Mutating a minibinder against a Methanomicrobiales acylphosphatase

The chemical problem at this site on the Methanomicrobiales acylphosphatase was to cover a surface where greasy side chains, charged groups and bare backbone sat close together. The design was a 72-residue helical minibinder, and each trial made one mutation in the current lead. All structures and binding outcomes here were computed, and none came from an assay.

Target sequence: MQVSPDTSQNAGFSRNNATITLKIEISGHVQNIGFRACARKIAVHLGVTGEVMNLAGGAVLITARGEAFVLEKFISMLYGCPRAVIRGIATKEVDTGDFSDFMVRRGLFSK

Starting binder: MTPEQALTLRWILNGFFDQFALAKDDPEAFAQVKRKAREVLVRFFRESLGMSPREAEREFEEYYRSVLRELQ

The two are predicted to dock like this:
């Protein structure tokens, strides 16, 4: 099958390594403390596109698109967000479409 | 340490190193990064790795010394 890791890593260096999309679910004390705004600041700084929203139950979901190396840096920098207490981060690569910017979306428990 | 814990620690250490580097020439910003890094790392060492408060602070100080060496 042509969807092997070899295809994603080796073929067409800049195109294959240029962009991927991750769903990033963040658990902990991360809602109602400015975390979504912090995530957007980091995303804009790094050139990451996508969106961030609160989930029911207290987690935050980020959909982020960029080069894999840049996305790892994006995740790494979230730990520096003021007042946030991150208990866990789960990631999954997805095939969702392109984003033109990075947007904060309203969650179920916020305005 | 589990693979998930090791990945989390790598994210924390690399993320704060980058923040220290960005704040290198701004002592107030550098001190703010240090305070946040201590909070996050000490919590991780205590809660995820089961260290005592004293052990967790020692591990943070070792990391901080390594940051200072690598930046200068």

At the start, the binder's first helix laid Trp11, Ile12 and Phe16 against the target's Tyr79, while binder Asp18 paired with target Lys73. From the second helix, Lys36 hydrogen-bonded to the backbone of a target loop, and Glu47 paired with target Arg87.

In the first trial, R43N was predicted to hinder binding. The binder's Arg43, in the second helix, had rested on target Val85, despite the like charge of target Arg87 nearby. Asparagine made no steady contact, and the salt bridge from binder Glu47 disappeared, although binder Trp11 picked up target Glu72. Removing the repulsion apparently did not repay those losses.

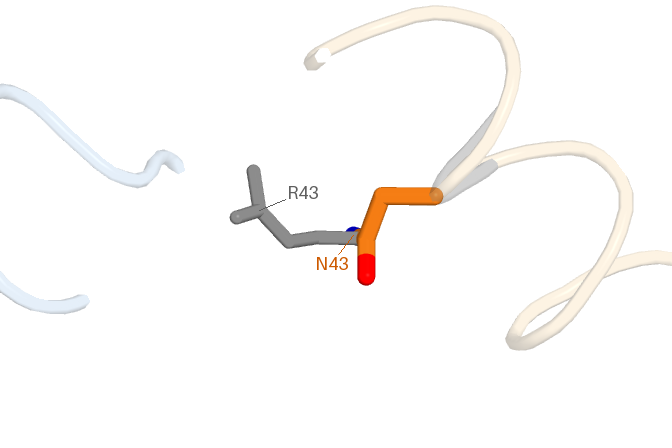
R43N, with the old binder overlaid on the new pose, the old side chain gray and the new one orange; target residues, blue in these close-ups, are too distant to appear here. In every panel, a dashed line is a polar contact in that particular model; some don't hold up in repeat predictions, and the text doesn't count them.

The predicted effect of F16M was weaker binding. The ring of binder Phe16 had covered target Tyr79 and Gly80, whereas methionine only grazed Gly80. A new contact between binder Leu9 and target Met1 did not compensate. Glycine leaves the backbone exposed, and a flat ring probably covered it better than a flexible chain.

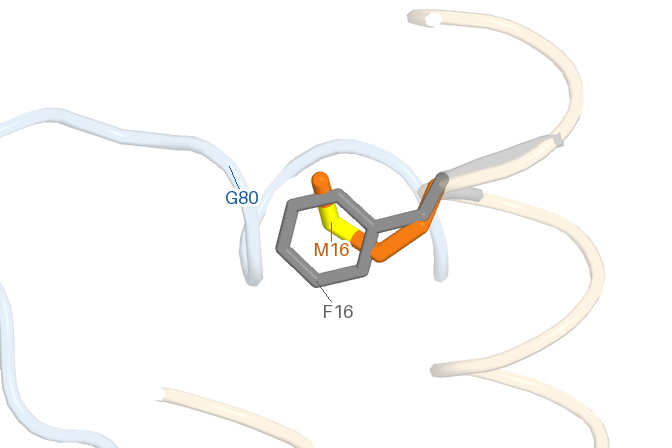
F16M beside target Gly80, with the old binder overlaid on the new pose.

Once E39F was made, the modelled interaction was undermined. Binder Glu39, in the second helix, had only brushed target Ala84. Phenylalanine settled against target Val85, and binder Trp11 gained a backbone hydrogen bond to target Ser76, so the contacts did not explain the decline.

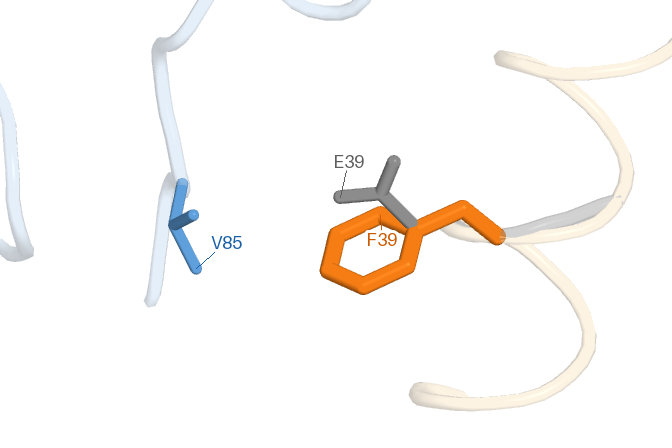
E39F beside target Val85, with the old binder overlaid on the new pose.

With L22A, the binder was expected to bind much less avidly. Leu22, late in the first helix, had lightly touched target His45 and Met77, and alanine kept neither contact steadily. That was a large penalty for so little contact, suggesting that leucine shielded the edge of the interface or supported the binder's own shape.

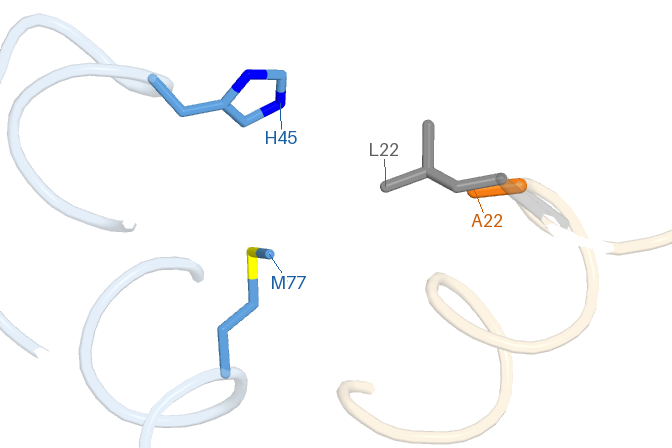
L22A near target His45 and Met77.

In silico, R43Y lowered affinity sharply. Tyrosine leaned on target Arg87 instead of Val85, and binder Glu47 again lost its salt bridge. Both replacements for Arg43 thus gave up the same two interactions, though that did not explain why tyrosine fared so badly.

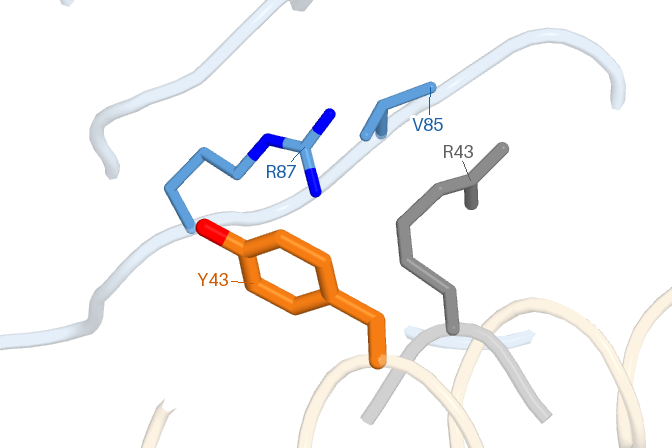
R43Y with target Val85 and Arg87.

Relative to the current lead, still the starting design, Q19R was predicted to bind far worse. Binder Gln19, in the first helix, had skimmed target Met77 and Gly80. With arginine, no reliable pose emerged, perhaps because a long, charged side chain was hard to accommodate against that nonpolar patch.

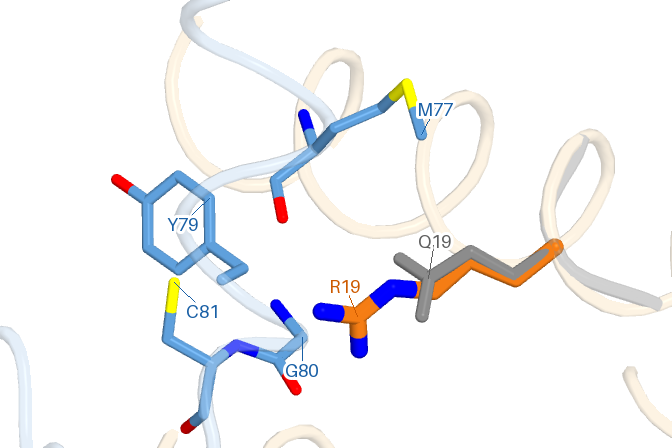
Q19R overlaid on the earlier design's pose, near target Met77, Tyr79, Gly80 and Cys81.

For this binder, Q19F helped predicted binding. Where glutamine had made glancing contact, phenylalanine fitted against target Ile42, Met77 and Gly80. Binder Trp11, Asp18 and Leu22 also gained contact with target Ser76, Met77 and His45, respectively. Burying a hydrophobic group here seemed to seat the whole helix more snugly. This variant became the current lead.

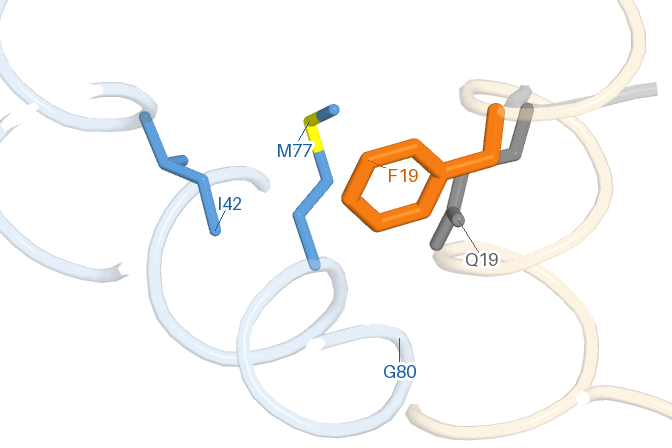
Q19F with target Ile42, Met77 and Gly80.

The expected effect of G15Q was much weaker binding. Binder Gly15 had faced the target helix, just touching Ser76 and Met77, and glutamine left the complex without a dependable pose. The two helices probably approached too closely there to admit a side chain that large.

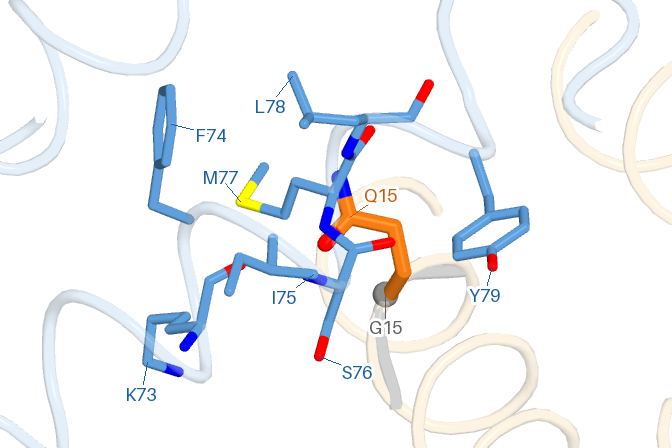
G15Q overlaid on the earlier design's pose, beside the target helix from Lys73 to Tyr79.

Once L7D was made, the computed interaction was badly undermined. Leu7, early in the binder's first helix, had only grazed target Glu72, and aspartate held no steady contact. Placing a negative charge near that glutamate may have caused repulsion, and aspartate is also a poorer helix former.

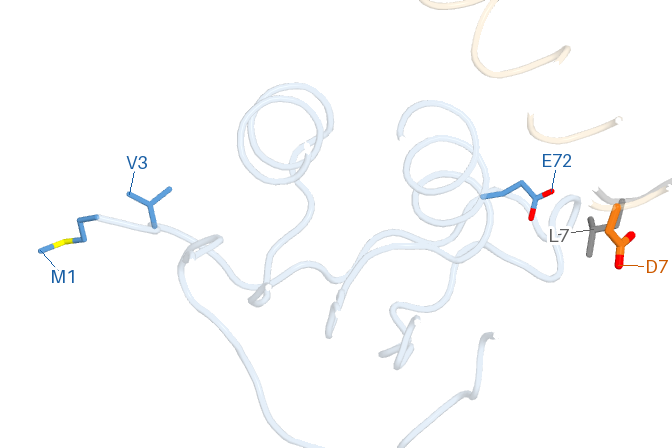
L7D near target Met1, Val3 and Glu72.

With L7I, the binder was expected to bind about as before, and the lead kept leucine. Isoleucine also lacked a steady target contact, so losing the light touch on target Glu72 was unlikely to explain the aspartate result. Aspartate's own chemistry looked the better explanation.

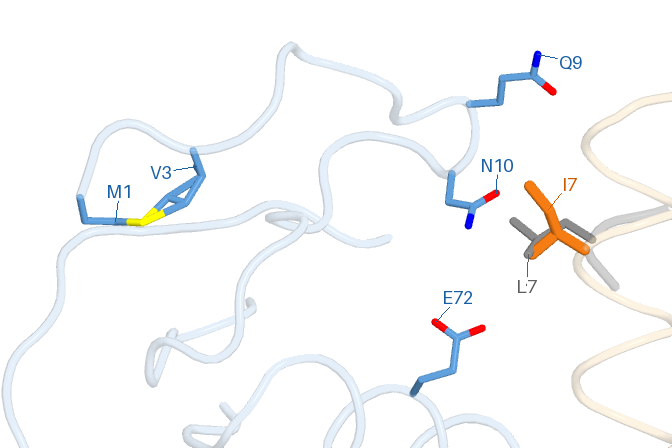
L7I near target Met1, Val3, Gln9, Asn10 and Glu72.

In silico, F19M left affinity about unchanged. Methionine still covered target Met77 and Gly80, though it missed Ile42, and binder Asp18 lost its contact with Met77. A sizeable nonpolar side chain appeared sufficient at this position, with or without a ring. Phenylalanine stayed in the lead.

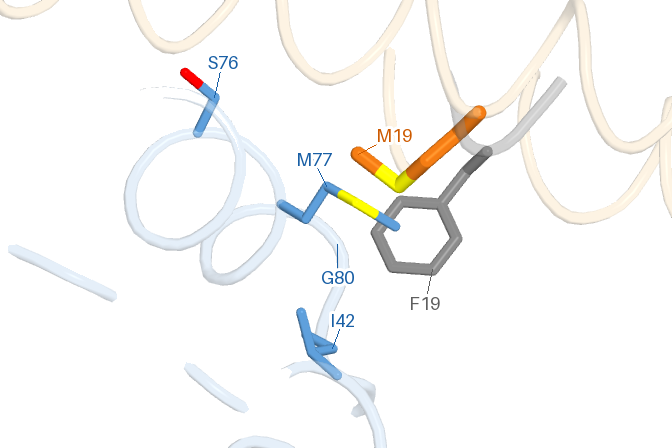
F19M with target Ile42, Ser76, Met77 and Gly80.

Relative to the current lead, K36E was predicted to bind worse. Binder Lys36 had lain against target Gly80 and hydrogen-bonded to the backbone of Ala84, whereas glutamate rested on target Pro82. Lysine can donate hydrogen bonds to the carbonyls exposed beyond a helix's C-terminal end, and glutamate cannot, which plausibly accounted for the loss.

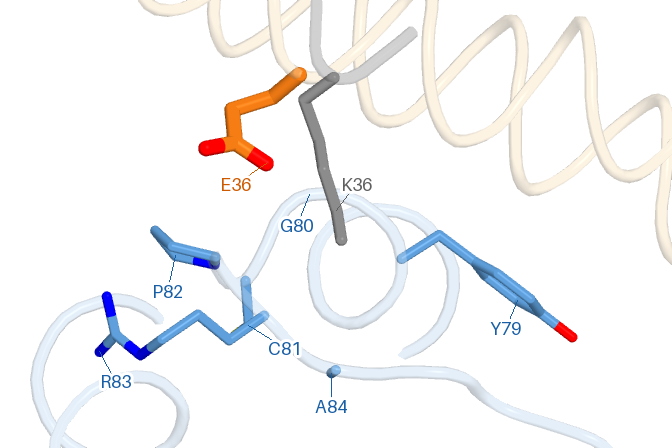
K36E beside the target stretch from Tyr79 to Ala84.

For this binder, F19G severely hindered predicted binding. Removing the side chain that had covered target Ile42, Met77 and Gly80 left no trustworthy pose. Glycine presumably left that patch uncovered, and may also have loosened the binder's helix.

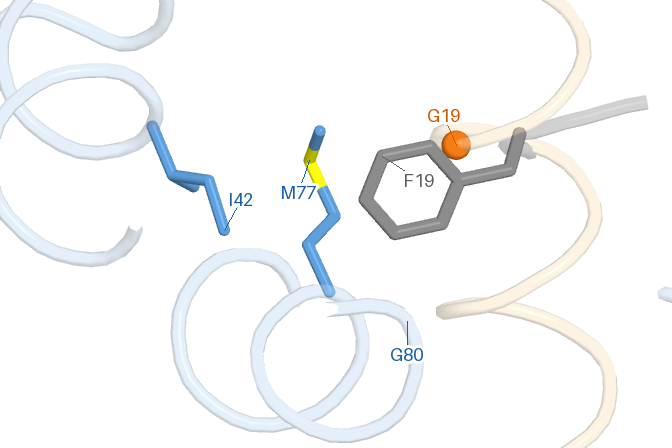
F19G near target Ile42, Met77 and Gly80.

The predicted effect of W11R was stronger binding. Binder Trp11 had contacted target Ile75, Ser76, Tyr79 and Ile89. Arginine kept the first three, gave up Ile89 and formed a salt bridge with target Glu72, which binder Arg10 stopped pairing with. Its long stem could apparently do much of the ring's packing while its tip met the acid. The mutation joined Q19F in the current lead.

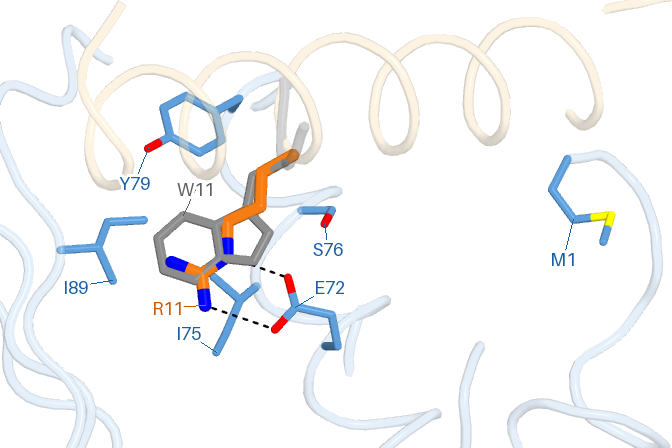
W11R with target Glu72, Ile75, Ser76, Tyr79 and Ile89.

Once L22G was made, the modelled interaction was greatly weakened. Binder Leu22 had by then been resting on target His45, and glycine gave no reliable pose. Since alanine, a good helix former, had also fared badly, the loss of leucine's bulk seemed a likelier cause than flexibility alone.

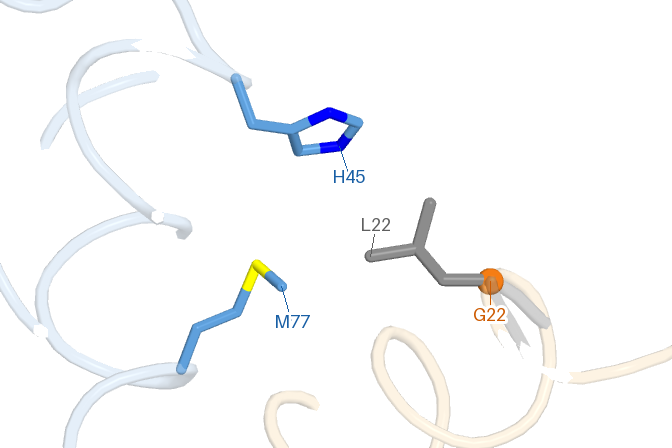
L22G overlaid on the earlier design's pose, near target His45 and Met77.

With E39D, the binder was expected to bind much as before, and the mutation was not kept. Binder Glu39 had only brushed target Val85, while aspartate made no steady contact and the pose shifted. Either acid seemed acceptable at this peripheral position.

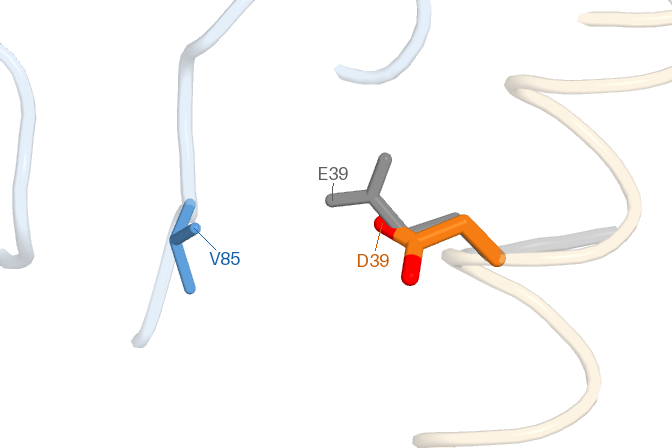
E39D near target Val85.

The best design overall carried Q19F+W11R. It was predicted to bind far better than the starting design, and its interface was modelled with confidence.

Final binder: MTPEQALTLRRILNGFFDFFALAKDDPEAFAQVKRKAREVLVRFFRESLGMSPREAEREFEEYYRSVLRELQ

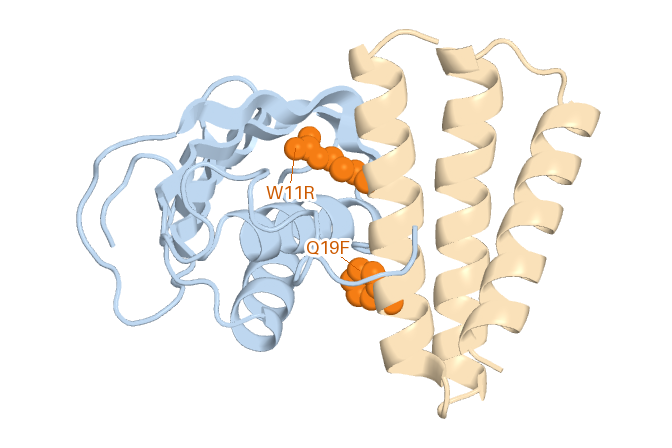
The final complex, with the target pale blue, the binder pale orange and the side chains that differ from the start as orange spheres.

The predictions favored a binder whose first helix lay close along the target helix from Glu72 to Gly80. Binder position 19 needed a large nonpolar side chain, phenylalanine or methionine, over target Met77 and Gly80. Position 16 preferred phenylalanine over target Tyr79 and Gly80, and position 22 needed leucine's bulk beside target His45. At position 11, arginine combined packing with a salt bridge to target Glu72, while glycine at 15 appeared to allow the close approach. Binder Thr8 and Ile12 also covered target Tyr79, and Asp18 paired with target Lys73, though none of these was varied. On the second helix, the predictions favored Lys36 donating to the backbone of target Ala84, and Arg43 lying on target Val85.

The changes to avoid in the binder were arginine or glycine at 19, glutamine's bulk at 15, a trimmed side chain at 22, an acid at 7 or 36, and an aromatic ring at 39 or 43, even where the ring made a new contact.